The binder covered a patch on the type I restriction endonuclease of Merdimmobilis hominis made mostly of loops, where positively charged side chains lay beside polar groups and a few exposed hydrophobic residues. All structures and effects on binding described here came from a structure prediction model, and are plausible estimates rather than measurements.

Target sequence: MFGDFKTNPKNLPIVPISSLFEVGSSKRVFQKDWLSEGIPFYRAREIVKLAEQGYVDNELFISQAMYDEYSQKYGTPVPGDIMVTGVGTLGICYLVREGDRFYYKDGNTLCFHNRGEINSRFVLECYKMPFIREQIDAKAGGTTVGTYTIDTANKTLIFNPPRAQQDEFVAFVEQSDKSKFVVSNRNLSG

Starting 65-residue minibinder: PVNLFAVLIEHYKRLGGDPAEAEEVVRQFMRDQGIDLAKLPDDPMDVLENLADFEEFVEERRRRR

Backbone model:
């Protein structure tokens, strides 16, 4: 695959996340504006569920009016962006899909906006690997609440192999996922 | 039971905050968020998220001084 990150025996480029993504957060939505219906409002816990199972039974929402104002003024996540958890279970990634329509909690969930030079799915898979997990865990210690902040995320180092190698890896992973789905459907029909 | 108000006061002190102003700082944070003092969240994940938000609030407050 890509080899040990610390020794980098294949001499792959290693770059900070900030060179590949614009890392940001949302316009703050205060708890008094949380609703029981409306536009889905994701916290880190919702992102974890989305990453695990592809859907979430959302409990928090914001008004259509607030969503329209904030999306126009500050933007919202778009397909190809990666939502990354910054509190609780750190560094869990959700790749924004076509048709996703949501807002998200400031500071506790990050949005990685792809600058166009790396495959977002490749980055998502890297965030499951020890070389990324270890960097996230090392920064979470100390006297503060363990968080994964914009500043820390920007400094996170990642392999940046040629795009073709990234795409080949992603195609392999996606093919493996497809094979698992076929096996599961056979078991369910049984 | 977890008391968010007490947790935030102790955390303010741990961050190097002046104990004399801890209650005022925490109450200001809660007013800004719209947190009802009569019904404080006690779920561990809610407490953790408010702790993280509070740290940011304290940091912002210090940068303005």
């Amino acid at each position: 695959m890509f080899g040990d990150f610390k020794t980098n025996p294949k001499n792959l480029p290693i770059v900070p996340i900030s060179s590949l993504f614009e890392v940001g957060s949302s316009k703050r939505v205060f708890q008094k504006d949380w609703l029981s219906e409306g536009i889905p409002f994701y916290r880190a816990r919702e992102i974890v569920k989305l990453a695990e199972q592809g859907y979430v039974d959302n409990e928090l929402f914001i008004s259509q009016a607030m969503y329209d104002e904030y999306s126009q003024k500050y933007g919202t996540p778009v397909p190809g962006d990666i939502m990354v958890t910054g509190v609780g279970t750190l560094g869990i990634c959700y790749l924004v899909r076509e048709g996703d329509r949501f807002y998200y909690k400031d500071g506790n969930t990050l949005c990685f906006h792809n600058r166009g030079e790396i495959n977002s799915r490749f980055v998502l898979e890297c965030y499951k690997m020890p070389f990324i997990r270890e960097q996230i865990d090392a920064k979470a210690g100390g006297t503060t609440v363990g968080t994964y902040t914009i500043d820390t995320a920007n400094k996170t180092l990642i392999f940046n192999p040629p795009r073709a190698q990234q795409d080949e890896f992603v195609a392999f992973v996606e093919q493996s996922d497809k094979s698992k789905f076929v096996v599961s459907n056979r078991n369910l029909s049984g | 039971p977890v008391n968010l108000f007490a947790v935030l006061i102790e955390h303010y002190k741990r961050l190097g905050g002046d104990p004399a102003e801890a209650e005022e700082v925490v109450r200001q944070f809660m007013r800004d968020q719209g947190i009802d003092l009569a019904k404080l969240p006690d779920d561990p994940m809610d407490v953790l998220e408010n702790l993280a938000d509070f740290e940011e609030f304290v940091e912002e407050r210090r940068r303005r001084r």

The binder's third helix supplied most of the initial contacts. Its acidic residues formed salt bridges with target Arg28, Arg43, Arg45 and Lys105, while its Met45 and Leu48 rested against target Val87. From the second helix, binder Gln33 made backbone hydrogen bonds with target Gln31 and Lys32. Each candidate was made by substitution in the best design so far and compared with it.

## Candidate 1: Leu48Ile

Leu48Ile, in the third helix, was predicted to strengthen binding and was kept. Leucine had packed against target Val87, whereas isoleucine only grazed target Gly88 and Val145. Isoleucine is similarly hydrophobic but branches closer to the backbone, which may have suited the space, although these light contacts did not explain the gain.

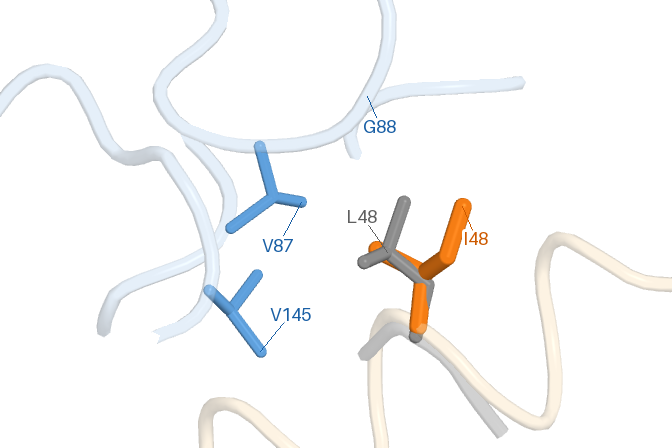
Leu48Ile, with the old side chain in gray, the new one in orange, and target Val87, Gly88 and Val145 in blue. Here and below, any dashes link polar atoms that lie close in one sampled model; the description keeps to bonds found in a majority of the models.

## Candidate 2: Arg14Tyr and Asp32Val

Together, Arg14Tyr in the first helix and Asp32Val in the second were predicted to weaken binding, and were dropped. Arginine had brushed target Thr143, and tyrosine lay against target Thr144. Aspartate had skimmed target Phe30 and Lys32, and valine settled onto the Phe30 ring. Closer packing at both positions thus did not add up to a better design.

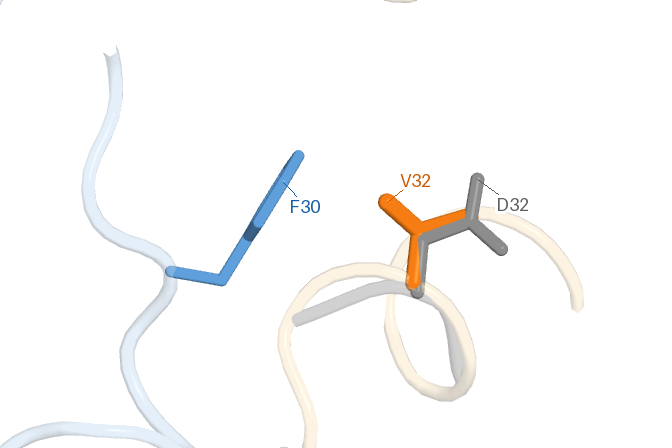
Asp32Val beside target Phe30.

## Candidate 3: Arg14Tyr

Arg14Tyr alone also ranked lower and was discarded. It again exchanged a light touch on target Thr143 for packing on Thr144. A rigid aromatic ring may have suited this polar loop less well than a flexible, charged chain. This substitution could have accounted for the previous loss, leaving the effect of Asp32Val unknown.

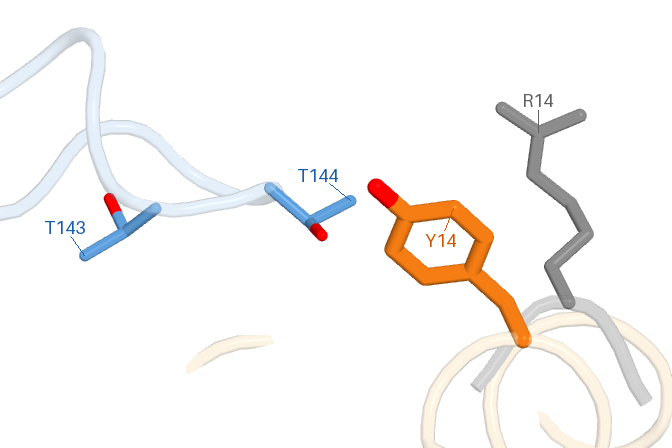
Arg14Tyr with target Thr143 and Thr144.

## Candidate 4: Ile48His

With Ile48His, the design was far less likely to bind, by the model, so isoleucine stayed. Histidine replaced the light contacts at target Gly88 and Val145 with a hydrogen bond to the Gly88 backbone. The site seemed to prefer an aliphatic side chain, perhaps because the bond could not repay the cost of fitting a polar ring and stripping away its water.

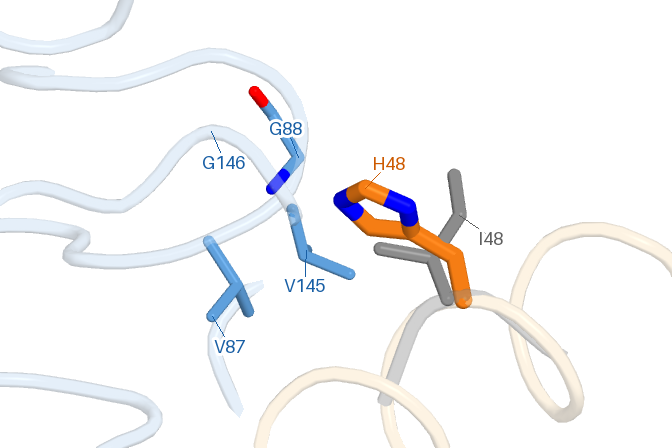
Ile48His among target Val87, Gly88, Val145 and Gly146.

## Candidate 5: Gln33Glu

Gln33Glu, in the second helix, was predicted to improve binding and was carried forward. Glutamate preserved the hydrogen bonds to the backbone of target Gln31 and Lys32 and added a salt bridge to target Arg28, while binder Glu60 lost its own bridge to that arginine. The likely advantage was a complementary charge with almost no change in shape.

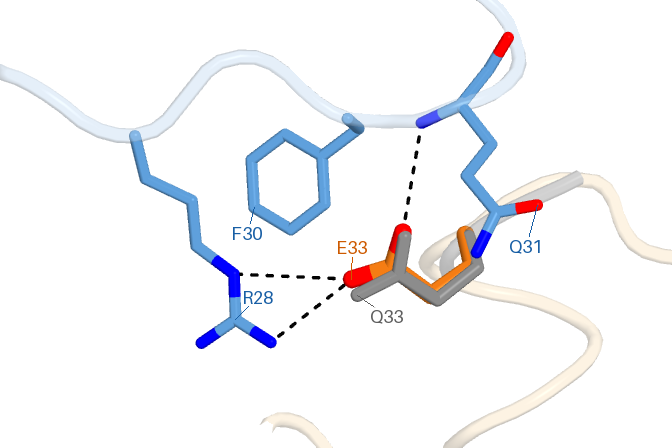
Gln33Glu with target Arg28, Phe30 and Gln31.

## Candidate 6: Leu51Trp

Leu51Trp, in the third helix, was predicted to impair binding and was not kept. Both side chains packed against target Val145. The much larger indole found no new partner, which suggested that leucine already provided enough bulk for this small hydrophobic contact.

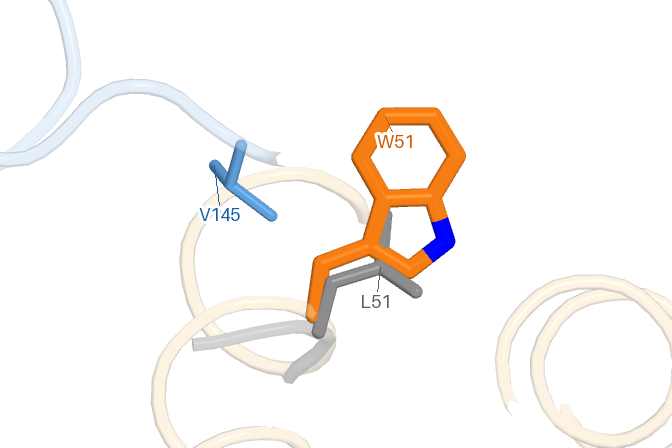
Leu51Trp beside target Val145.

## Candidate 7: Glu33Thr and Gly34Glu

Combining Glu33Thr with Gly34Glu, in the adjoining loop, ranked far lower, and both were rejected. Glu33 had held target Arg28 and the backbone of Gln31 and Lys32, while Gly34 had lightly touched target Lys32. The model could no longer place the binder reliably, so no new contacts could be read. Losing either the salt bridge or glycine's backbone flexibility might have been responsible.

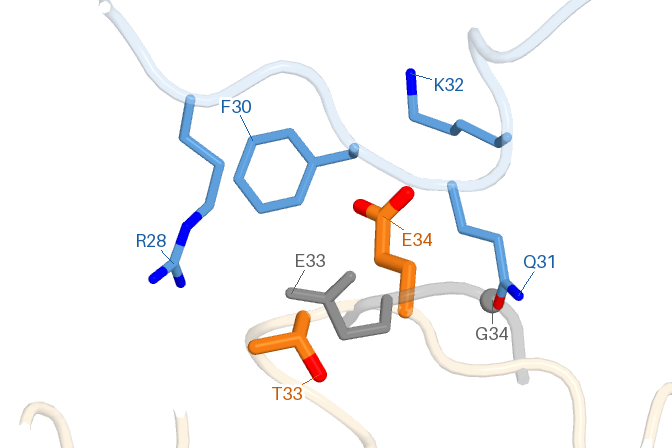
Glu33Thr and Gly34Glu with target Arg28, Phe30, Gln31 and Lys32.

## Candidate 8: Asn50Tyr and Glu55Val

The third-helix pair Asn50Tyr and Glu55Val was predicted to weaken binding greatly and was set aside. Tyrosine retained asparagine's hydrogen bond to target Gln31, but valine scarcely reached target Val145, where glutamate had packed. Binder Glu33 also lost a hydrogen bond to the backbone of target Gln31, and binder Ile35 lost its packing on that residue. New packing of binder Met45 on target Arg45 and binder Glu49 on target Arg43 apparently did not compensate. Either substitution could have shifted the interface.

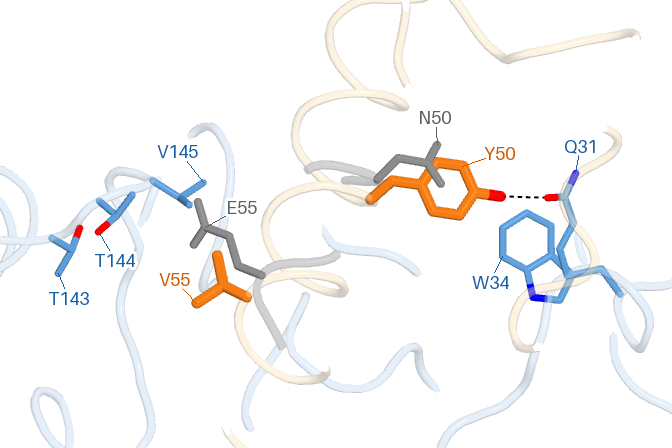
Asn50Tyr and Glu55Val with target Gln31, Trp34, Thr143, Thr144 and Val145.

## Candidate 9: Arg14Gln and Glu33Ile

By the model, Arg14Gln with Glu33Ile made binding much less likely, and neither was retained. In the best design so far, Arg14 lay against target Thr144, and Glu33 made its salt bridge and backbone bonds. Afterwards, the binder's position was too uncertain to interpret. The resemblance to candidate 7 pointed toward the loss of Glu33, though neither candidate isolated it.

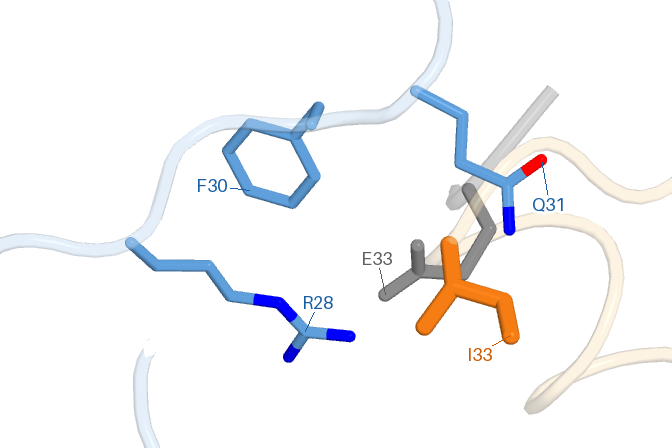
Glu33Ile with target Arg28, Phe30 and Gln31.

## Candidate 10: Asp43Lys

The loop substitution Asp43Lys left predicted binding about the same and was not adopted. Aspartate's salt bridge to target Arg45 disappeared and lysine found no lasting partner, while binder Glu33 gained a hydrogen bond to target Gln31. The bridge seemed dispensable, possibly because binder Asp46 and Glu49 also paired with that arginine.

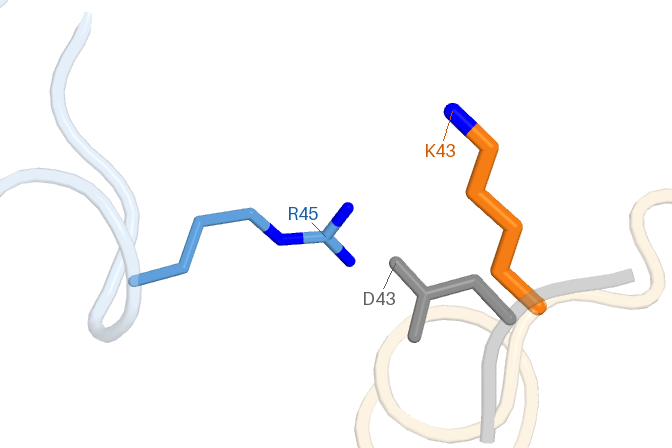
Asp43Lys beside target Arg45.

## Candidate 11: Lys39Met

Lys39Met, in the same loop, ranked about level with the best design so far, so lysine remained. Neither side chain consistently touched the target, which fitted the indifference to removing this charge.

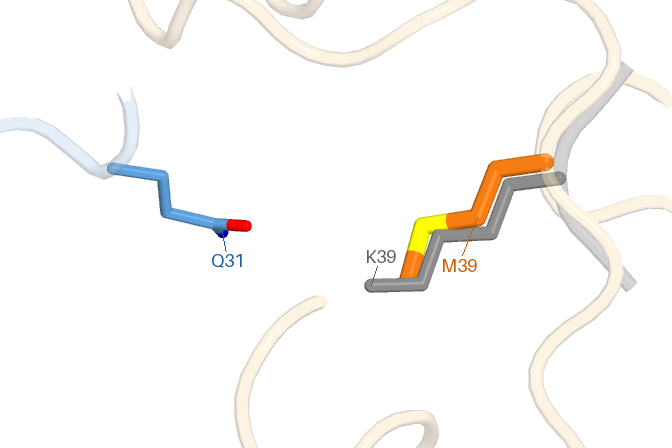
Lys39Met with target Gln31.

## Candidate 12: Asp32Phe and Leu51Lys

Asp32Phe and Leu51Lys were jointly predicted to impair binding and were discarded. Phenylalanine packed against target Phe30, which aspartate had only brushed, and binder Glu56 gained a salt bridge to target Arg28. Lysine, like leucine, lay against target Val145. Placing a charge beside that hydrophobic residue may have been costly, as may removing an acid near target Lys32, but the effects were not separated.

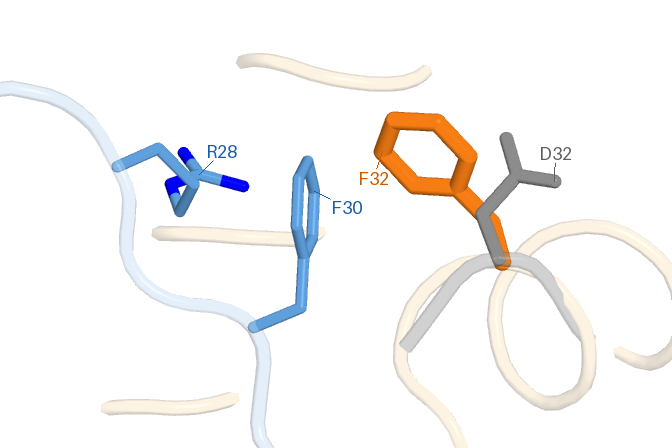
Asp32Phe with target Arg28 and Phe30.

## Candidate 13: Lys13Leu and Pro41Leu

Lys13Leu in the first helix and Pro41Leu in the loop together ranked higher, and both were kept. Neither position had a stable target contact before or after. Elsewhere, a close approach between the negative charges of binder Asp53 and target Asp106 disappeared. An indirect adjustment of the binder may have eased this repulsion, but neither substitution could be credited alone.

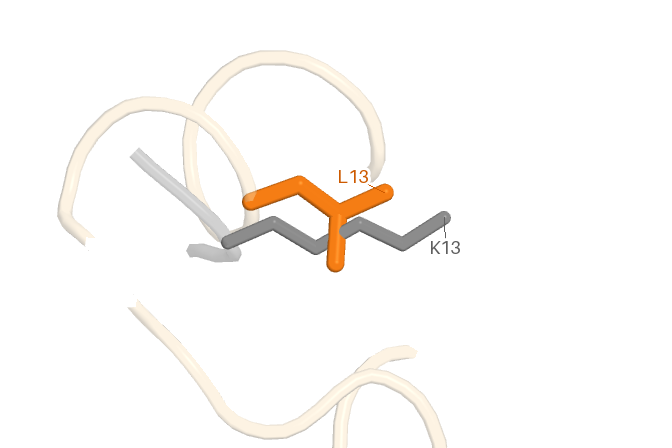
Lys13Leu, with no target residue close enough to be drawn.

## Candidate 14: Asp32Glu

Asp32Glu made no appreciable difference to predicted binding and was passed over. The longer acid skimmed target Phe30 and Lys32 just as aspartate had. Binder Asp53 lost a salt bridge to target Arg28 at no evident cost.

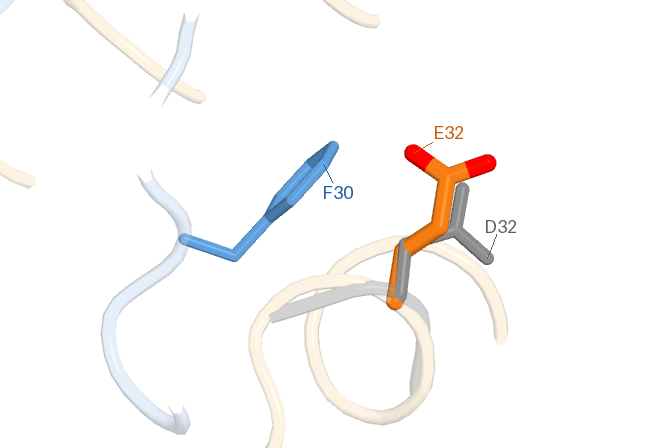
Asp32Glu beside target Phe30.

## Candidate 15: Glu33Leu

Glu33Leu was predicted to weaken binding sharply, and glutamate stayed. Leucine packed against target Phe30 but gave up the salt bridge to target Arg28 and the hydrogen bonds to the backbone of Gln31 and Lys32. Binder Asp53 also lost its bridge to Arg28. This single substitution isolated position 33 and suggested that hydrophobic contact could not replace its polar network.

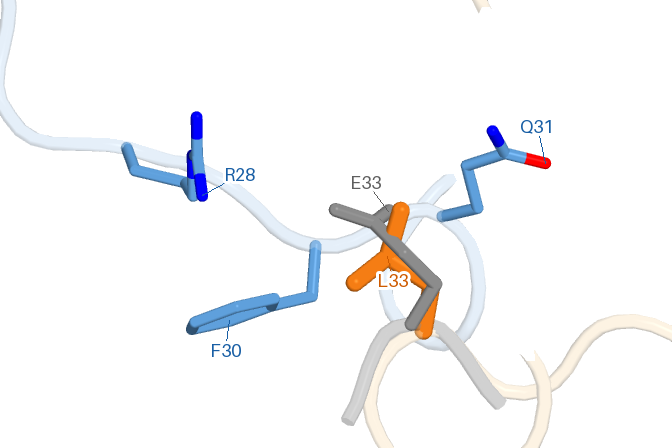
Glu33Leu with target Arg28, Phe30 and Gln31.

## Candidate 16: Val26Ala and Arg31Glu

With Val26Ala and Arg31Glu in the second helix, the design ranked about the same, and neither was adopted. Both positions lacked persistent target contacts before and after, which probably explained why a smaller side chain and a reversed charge were tolerated together.

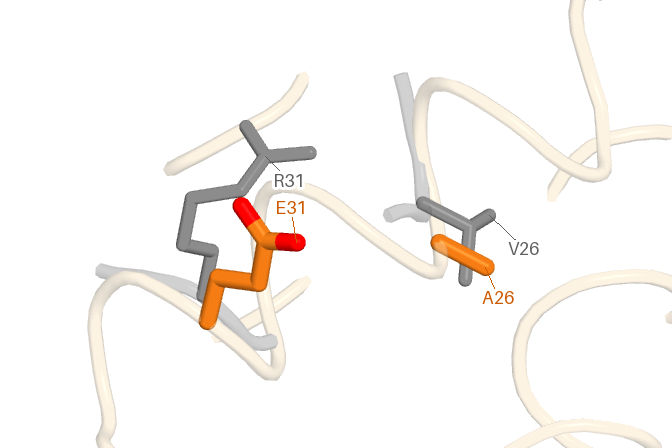
Val26Ala and Arg31Glu, with no target residue near enough to be drawn.

## Candidate 17: Ile9Val and Asp36Pro

Ile9Val in the first helix and Asp36Pro in the loop left predicted binding essentially unchanged and were not carried forward. None of the old or new residues steadily engaged the target, and the loop appeared to accept proline's restricted backbone.

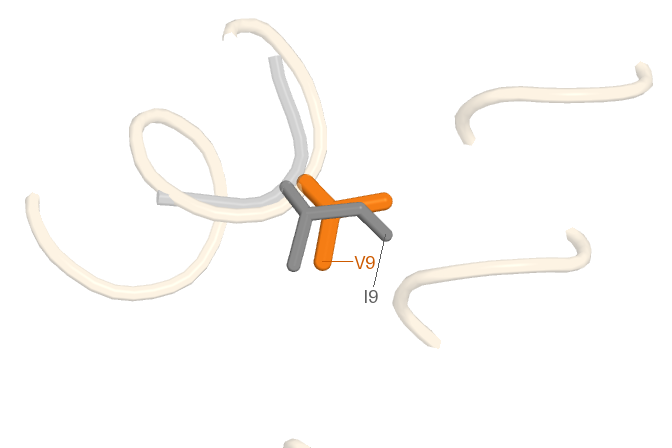
Ile9Val, with no target residue within drawing range.

## Candidate 18: Arg14Lys and Leu15Met

The first-helix pair Arg14Lys and Leu15Met gave a design about as likely to bind, by the model, and was not kept. Arginine had grazed target Thr143, and leucine both Thr143 and Thr144. Neither replacement maintained these contacts, suggesting that they contributed little.

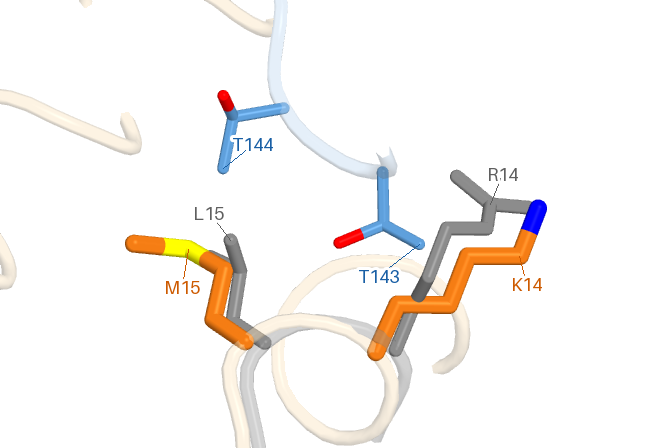
Arg14Lys and Leu15Met with target Thr143 and Thr144.

## The best design and what the target favored

Candidate 13 was the best design overall, carrying Lys13Leu, Gln33Glu, Pro41Leu and Leu48Ile. It ranked far higher than the starting design, and its interface was predicted with confidence.

Final sequence: PVNLFAVLIEHYLRLGGDPAEAEEVVRQFMRDEGIDLAKLLDDPMDVIENLADFEEFVEERRRRR

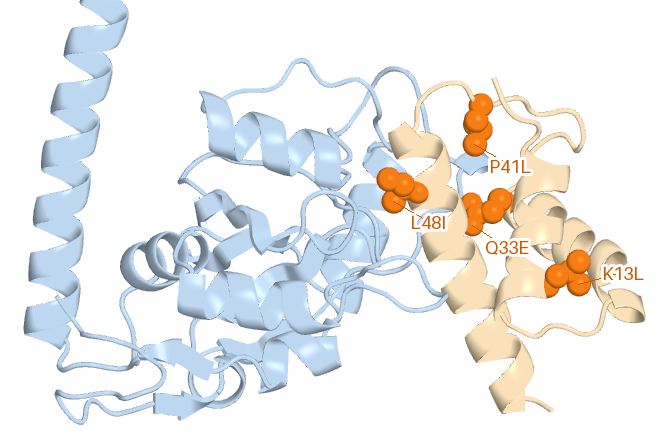
The final complex, with the target in pale blue, the binder in pale orange and the side chains that differ from the start as orange spheres.

The predictions favored an acidic binder face against this basic patch. The clearest preference was for glutamate at position 33, pairing with target Arg28 while bonding to the backbone of Gln31 and Lys32. Binder Asp46, Glu49 and the dispensable Asp43 met target Arg45, and binder Asp53 met target Arg28 and Lys105. Binder Ile35 and Asn50 held target Gln31, binder Met45 rested on target Gly88, and binder Glu55 lay along target Thr144 and Val145, bonding to the latter's backbone. Of these supporting residues, only Asp43 was tested alone.

Near target Gly88 and Val145, the model preferred medium-sized aliphatic side chains: isoleucine at binder position 48 and leucine at 51. Away from the interface, it favored leucines at 13 and 41 as a pair. The predictions argued against a hydrophobic replacement for Glu33, histidine at 48, tryptophan at 51, tyrosine at 14, and the combinations of Asn50Tyr with Glu55Val and Asp32Phe with Leu51Lys. Overall, they favored matched charges, intact backbone hydrogen bonds and compact packing over added aromatic bulk.